The target is a DUF4232 domain-containing protein from Streptomyces.

Target sequence: MRIRTASVAAVTLGATVFAVTAGGSASASSIKGVGAAGTRCTAADVDIRIQPSNHDASNGGPATGLVRVRNTSGSDCTLDGFPGFKAVEGAQSVTAHHAGSAGSTITLLPGAEADSSLTYSNVNFRPGSGGSKLCAVNTDTVQIVLPGEKRAVNAKVMEGGIDNGRLILCGQPNVSAFALGGK

Starting binder: MLTRNHIKRLVHRGGQDFLKAVQERKGELTEKEEKLLDKYHAKLVKELTARAKELNRTSSASTPELVREFRKIRKEEVEKAVEEFFEELYAQQ

Co-folded model of the target and the binder:
């Protein structure tokens, strides 16, 4: 509350203050907006991409992709929990369930990445005949809500390492809590 | 080079794009029409797989370039499959 006062006293300038350079810290005492353990990553801090699976469900298991977040800002930021996930195609949409434990708070240094595992089906078959059916969505429009944020942002879908991919979901997917990514 | 799994995913999208294009033009299909749809879907998947493997054999381009080239092929083959499906569908009426 009482913070604005950058004047925090030491500033009187003139003076001499000789306030030491370490003391320049005194002026730094007006730091604001710092969260409990650090500042939460916001949409402005990050780039968000969807990496579809190279392994599809036809191989006997669900497809596994990623919601990948890279810190493109110059400062550390944190992610704590699950992304909100909604894929939209026209009037159709699919939201993800949260799966697994909530995990730990992730601190994301500039340039670092975090991943949420995306587990989904990309095959849909008619009962009886086994012929292929259209999946629930086939879209490049994927809305992501970062943990603790309210506003959704659009994520790019990758295909073969380039953009303009589409995500094919044949039912409700699952997303995990964010963990530090790597590879 | 396109990996085996890349080819599967790229081709699967082509199959879904075909189904979407058919549904947008006709909507619901009868059981007989679904059998015809399955025929053309399977033919398309087979053709796209063959074309992706051919790209791997005949091109030294980078993986992103191969994906871009395959997207052109996929669009053309999906459009062709849709037209052939409807041509045969209406010939049976």

Every structure and every change in binding described here is a computed prediction, not a measurement.

The first mutant is p.Arg71Tyr. In the binder's third helix, Arg71 forms a salt bridge with the target's Glu159, touches Ile162 and Asn164, and hydrogen-bonds to the Asp163 backbone. Predicted affinity after the replacement is sharply reduced. The model cannot place the binder reliably, perhaps because neutral tyrosine gives up the salt bridge.

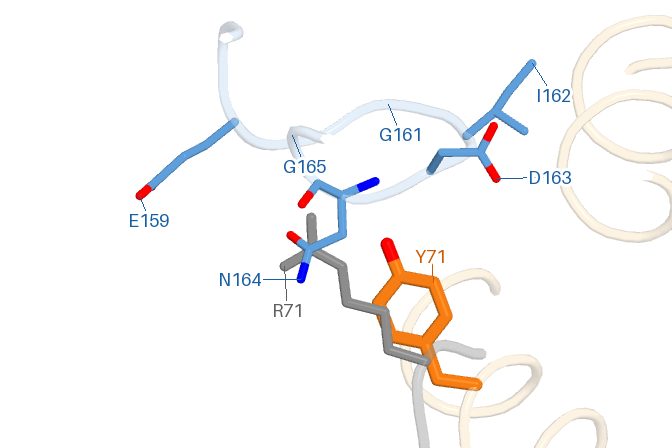
p.Arg71Tyr near the target's Glu159, Ile162 and Asn164, with the old side chain gray, the new one orange and target residues blue. These views use one predicted model apiece and draw its polar contacts as dashes; a bond that most other predictions lack is treated as absent in the text.

Next come p.His12Trp, p.Glu34Trp and p.Arg71Thr together. His12, in the first helix, hydrogen-bonds to the backbone of the target's Asn122; Glu34, in the second, pairs with its Arg126; Arg71 pairs with its Glu159. The combination seems to hurt predicted binding badly. No dependable complex emerges, and added bulk or lost charge pairing could be responsible.

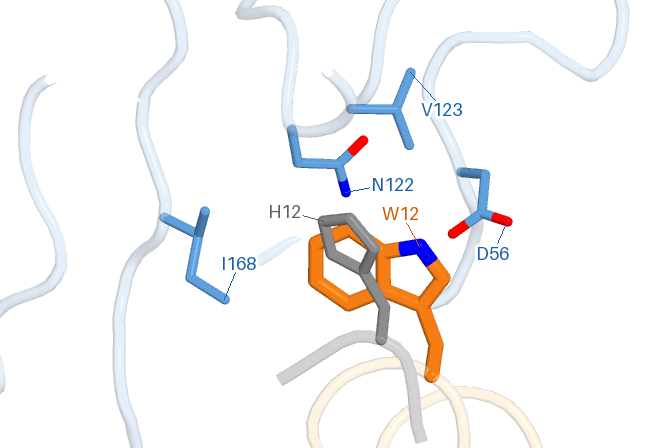
p.His12Trp beside the target's Asp56, Asn122 and Val123.

Another mutant combines p.Asn5Trp, p.Glu34Leu and p.Asp38Val. Asn5 rests against the target's Asn54, while Glu34 and Asp38 both form salt bridges with its Arg126. As a result of these replacements, predicted affinity plummets. The binder's position becomes uncertain. Leaving Arg126 without its acidic partners is a plausible cause, though the tryptophan may contribute.

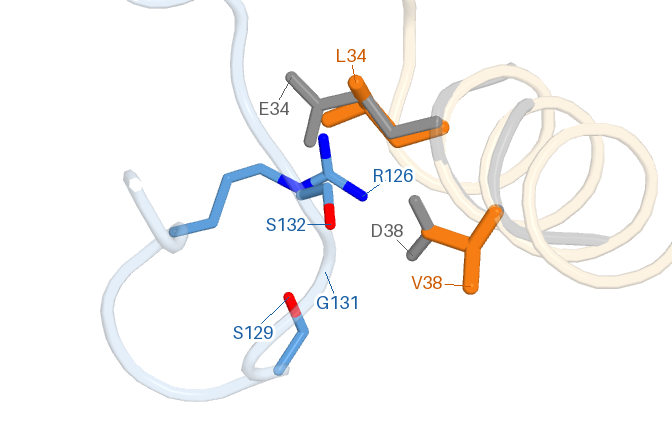
p.Glu34Leu and p.Asp38Val, overlaid on the earlier pose, near the target's Arg126 and Ser132.

Now p.Arg71Tyr returns with p.His12Asn and p.Ser62Pro. His12 and Arg71 meet the target around Asn122 and Glu159 respectively, while Ser62, in a binder loop, has no lasting contact. With these replacements, the binder is predicted to bind better, and this mutant becomes the current lead.

Asn12 keeps the backbone hydrogen bond, Pro62 stays off the target, and Tyr71 lies against the target's Glu159 and Asn164, bonding to the latter's backbone. Glu159 trades its salt bridges with the binder's Arg13 and Arg74 for one with Arg9 and a hydrogen bond from His6. Since Tyr71 alone fared poorly, the gain seems to need one or both companions.

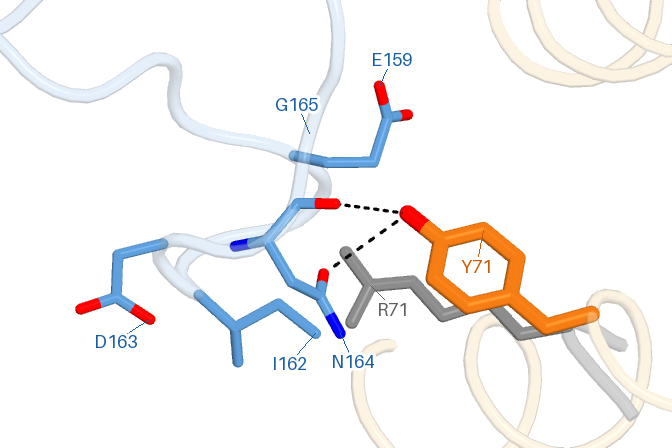
p.Arg71Tyr among the target's Glu159, Ile162 and Asn164.

On that lead come p.Lys8Met, p.Gln23Asn and p.Glu34Gln. Lys8 forms a salt bridge with the target's Asp56, Gln23 touches its Leu134, and Glu34 pairs with its Arg126. Modelled affinity afterwards is greatly reduced. Asn23 still reaches Leu134, but Met8 and Gln34 make no steady contact. The lost charge pairs are suspects, though their effects cannot be separated.

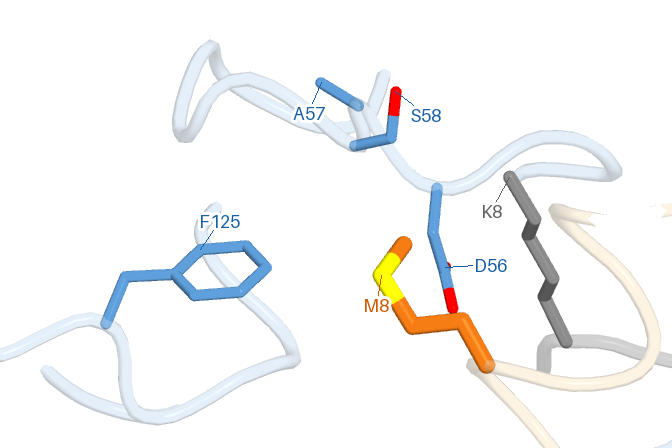
p.Lys8Met near the target's Asp56, Ala57 and Ser58.

The next mutant carries p.Asn12Asp, p.Gln16Phe and p.Asp38Lys. Asn12 bonds to the target's Asn122 backbone, Gln16 to its Lys133 and Cys135 backbone, and Asp38 pairs with its Arg126. These changes seem to hurt severely in the prediction. No clear binding arrangement remains. Phenylalanine cannot make glutamine's hydrogen bonds and lysine could repel Arg126, so several causes are possible.

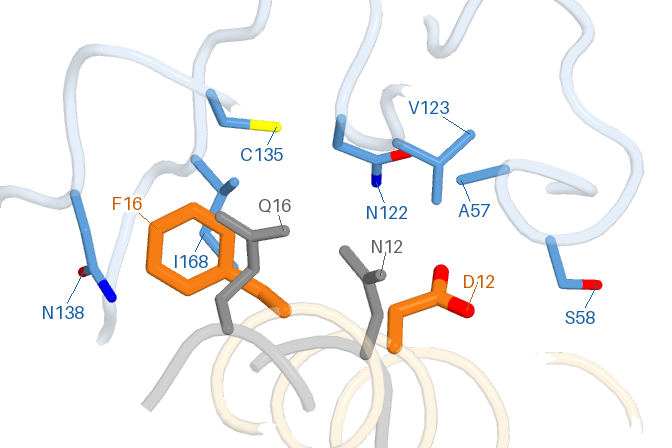
p.Gln16Phe and p.Asn12Asp near the target's Asn122, Cys135 and Ile168.

In p.His6Ile, the binder's first helix gives up a histidine that hydrogen-bonds to the target's Glu159. As a result, predicted affinity increases, and this becomes the current lead. Ile6 only grazes the target's Glu159 and Gly160, but the binder's Asn5, Thr63 and Pro64 now meet Asn54, Gly160 and Gly161 respectively, while Tyr71 lets go of Asn164. The benefit may come from how the neighbors settle.

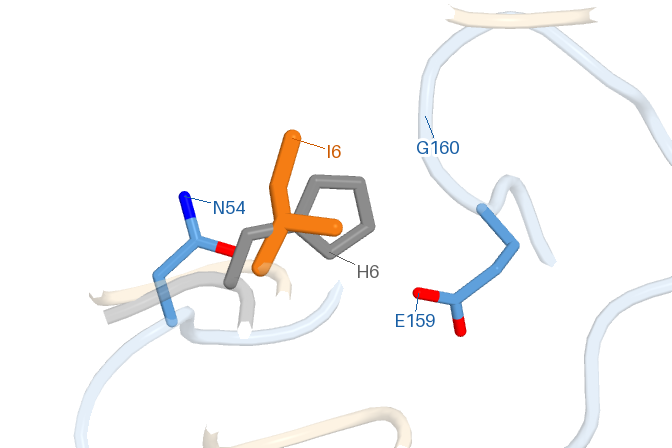
p.His6Ile beside the target's Asn54, Glu159 and Gly160.

The replacement p.Thr30Asn alters a binder loop residue with no steady target contact. If it is made, the binder is expected to bind about equally well, so the lead stays. Asn30 is also clear of the target, which probably explains the indifference.

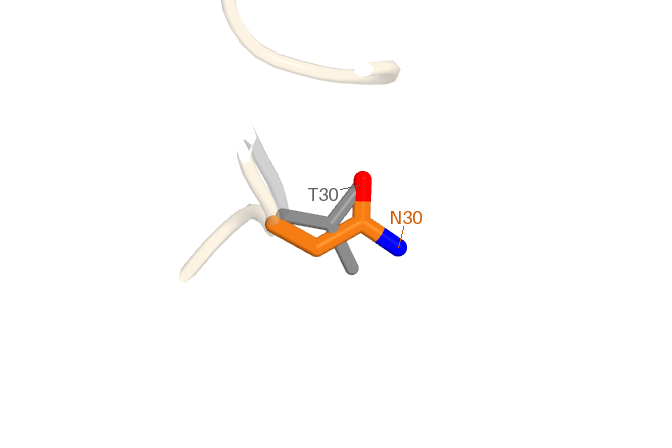
p.Thr30Asn, with no target residue close enough to draw.

With p.Leu19Tyr, the binder changes a first-helix leucine nestled against the target's Ser132, Lys133 and Leu134. Predicted affinity after the swap is much reduced. The model finds no convincing placement, suggesting that this spot suits a compact nonpolar side chain better than a large ring with a hydroxyl.

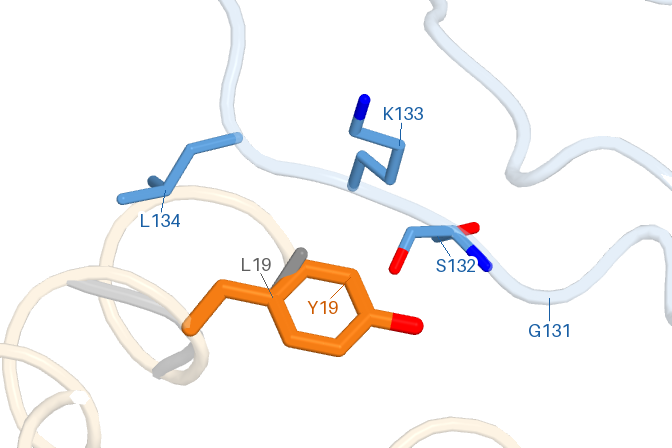
p.Leu19Tyr, overlaid on the earlier pose, by the target's Ser132, Lys133 and Leu134.

Next, p.Lys8Gly removes a binder side chain that, in the current lead, no longer has a steady target contact. The change seems to help predicted binding and is carried forward. Gly8 merely brushes the target's His55, but the binder's Asn5 now touches Ser53 and hydrogen-bonds to Asn54 and the His55 backbone. Removing the long side chain may let this end of the helix sit closer.

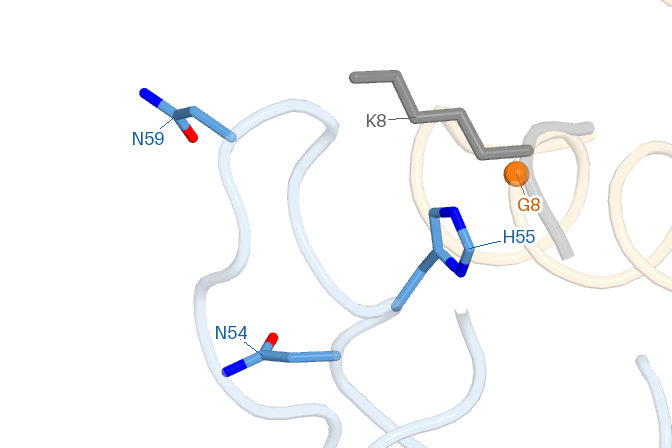
p.Lys8Gly near the target's Asn54, His55 and Asn59.

The mutant p.Tyr71Pro replaces a tyrosine that, in this lead, again touches and hydrogen-bonds to the target's Asn164. As a result, computed affinity drops steeply. Pro71 hardly reaches the target's Ile162, the binder shifts, and its Asn5 loses Ser53 and Asn54. Proline probably disturbs the third helix, besides lacking tyrosine's reach.

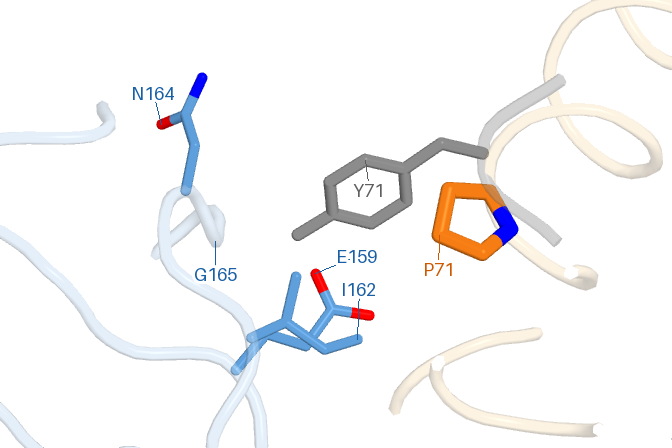
p.Tyr71Pro near the target's Glu159, Ile162 and Asn164.

In p.Asn12Thr, the outgoing asparagine lies against the target's His55 and bonds to its Asn122 backbone. With threonine there, the binder is predicted to bind worse. Thr12 and the Gly8 backbone both hydrogen-bond to His55, but the Asn122 bond disappears, as does one between the binder's Asp17 and the target's Asn138. Threonine may be too short to reach the backbone that histidine and asparagine both could.

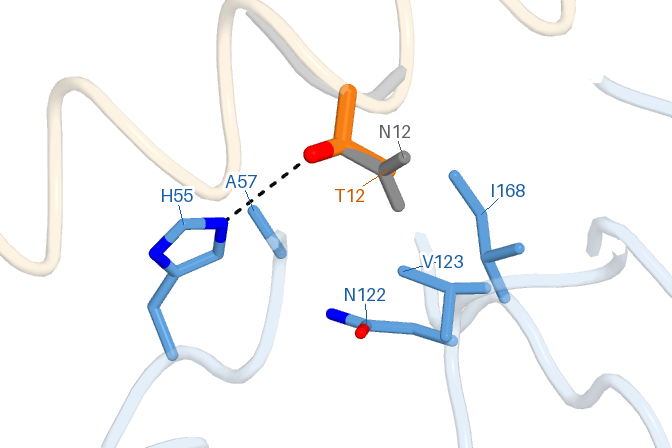
p.Asn12Thr between the target's His55 and Asn122.

Then comes p.Arg9Lys. The binder's Arg9 touches the target's Pro52 and His55, bonds to the Ser53 backbone and forms a salt bridge with Glu159. Predicted affinity after the replacement is heavily reduced. Lys9 keeps the Ser53 bond but turns to the target's Ile162, Asp163 and Asn164, and the binder shifts, pulling its Asn5 from Ser53 and Asn54. Positive charge alone seems insufficient; arginine's broad, flat tip probably matters.

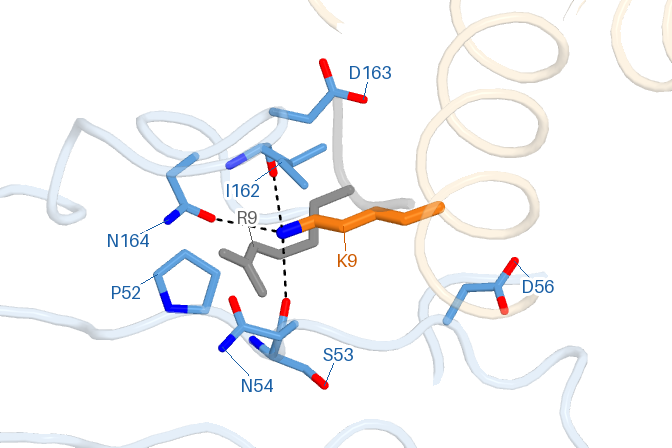
p.Arg9Lys among the target's Pro52, Ser53, Ile162 and Asn164.

The replacement p.Gln16Glu acts on a glutamine that bonds to the target's Lys133 and Cys135 backbone and lies against its Leu134 and Ile168. The change seems to hurt modelled binding greatly. The complex is no longer predicted with confidence. Glutamate has nearly the same shape, but it cannot donate a hydrogen bond and would put a charge against nonpolar residues, which likely explains the loss.

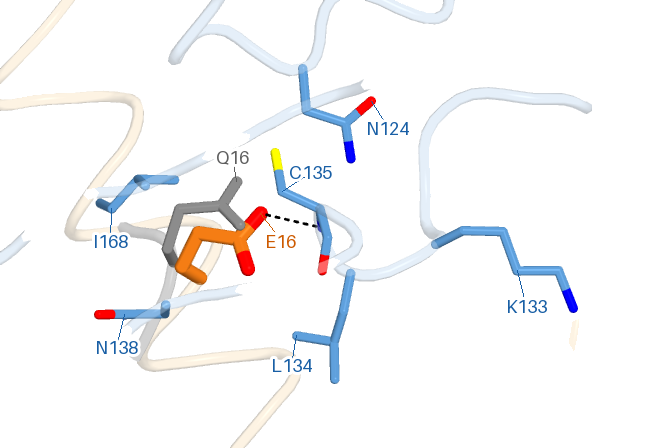
p.Gln16Glu by the target's Lys133, Leu134, Cys135 and Ile168.

In the binder's third helix, p.Val67Arg replaces a valine resting on the target's Ile162. As a result, predicted affinity decreases sharply. Arg67 only skims the target's Gly161 and Ile162, and the binder moves, its Arg9 meeting Ile162 and its Asn5 leaving Ser53 and Asn54. A long, charged side chain appears to suit this nonpolar contact poorly.

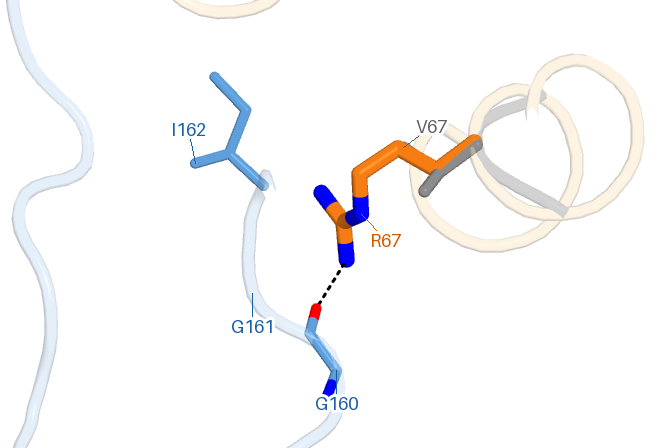
p.Val67Arg, with the old binder overlaid on the new pose, near the target's Gly161 and Ile162.

The mutant p.Lys20Glu reverses the charge of a binder lysine paired with the target's Glu89. If it is made, the binder is expected to bind far worse. Glu20 makes only glancing contact with the target's Leu134 and Asn138, while the binder's Glu34 loses Arg126 and its Pro64 loses Ile162. Repulsion from Glu89 may be unsettling the wider interface.

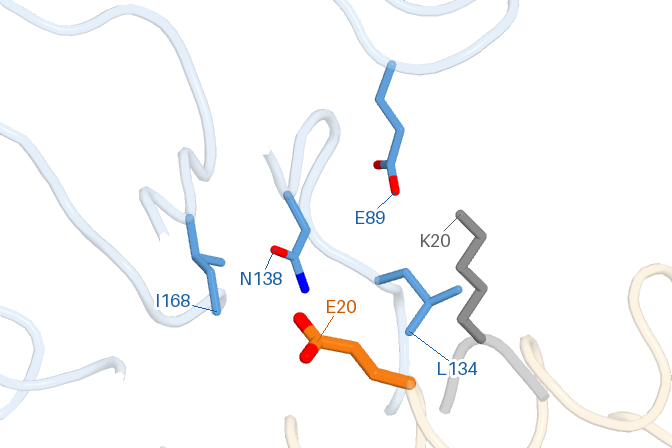
p.Lys20Glu near the target's Glu89, Leu134 and Asn138.

With p.Leu19Lys, attention returns to the binder leucine lying along the target's Ser132, Lys133 and Leu134. Computed affinity after the replacement is drastically reduced. No reliable pose is found. Like tyrosine, lysine is longer and more polar than leucine, so the site probably prefers a snug hydrophobic fit.

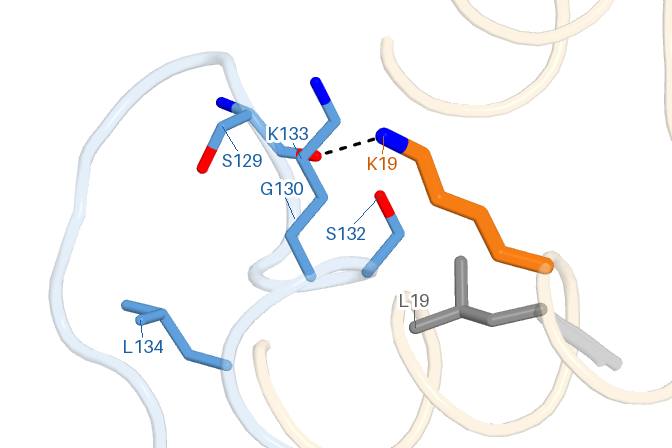
p.Leu19Lys beside the target's Ser132, Lys133 and Leu134.

Another mutant joins p.Arg9Phe, p.Lys20Gln and p.Gln23Phe. Arg9 and Lys20 form salt bridges with the target's Glu159 and Glu89 respectively, and Gln23 touches its Leu134. The set seems to hurt predicted binding severely. The binder's placement is left unresolved. Losing the salt bridges fits the earlier results at positions 9 and 20, but no single replacement can be blamed.

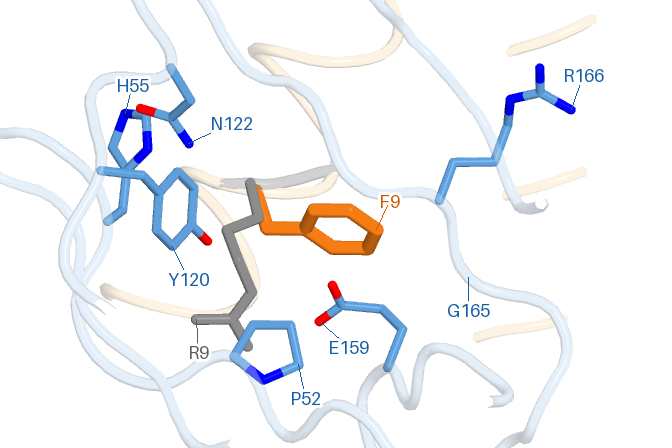
p.Arg9Phe, overlaid on the earlier pose, near the target's Pro52, His55 and Glu159.

The best design overall carries p.His6Ile, p.Lys8Gly, p.His12Asn, p.Ser62Pro and p.Arg71Tyr. It is predicted to bind far better than the starting binder, with a confidently modelled interface.

Final binder: MLTRNIIGRLVNRGGQDFLKAVQERKGELTEKEEKLLDKYHAKLVKELTARAKELNRTSSAPTPELVREFYKIRKEEVEKAVEEFFEELYAQQ

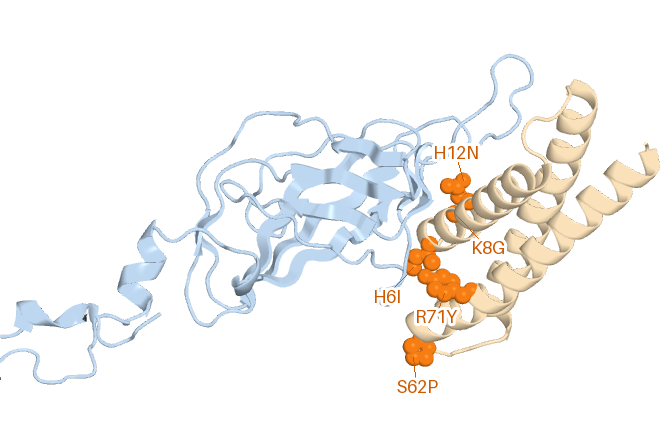
The final complex, with the target pale blue, the binder pale orange and side chains that differ from the start as orange spheres.

The predictions favor a binder whose first helix carries most of the interface. It needs arginine at 9 to span the target's Ser53 and Glu159, a neutral amide at 16 for the Lys133 and Cys135 backbone, leucine at 19 against Ser132 to Leu134, and a positive charge at 20 facing Glu89. Asparagine at 12, reaching the target's Asn122, is preferred to threonine. Isoleucine at 6 and glycine at 8 appear to help indirectly, letting the binder's Asn5 engage the target's Ser53 to His55.

On the second helix, acids at 34 and 38 look worth keeping opposite the target's Arg126, although they were only changed alongside other residues. On the third, the predictions favor valine at 67 against the target's Ile162, and tyrosine at 71 against its Asn164, the latter only in a background with Asn12 and Pro62. They argue against negative charge at 16 or 20, long polar side chains at 19 or 67, proline at 71, and treating lysine as a stand-in for Arg9.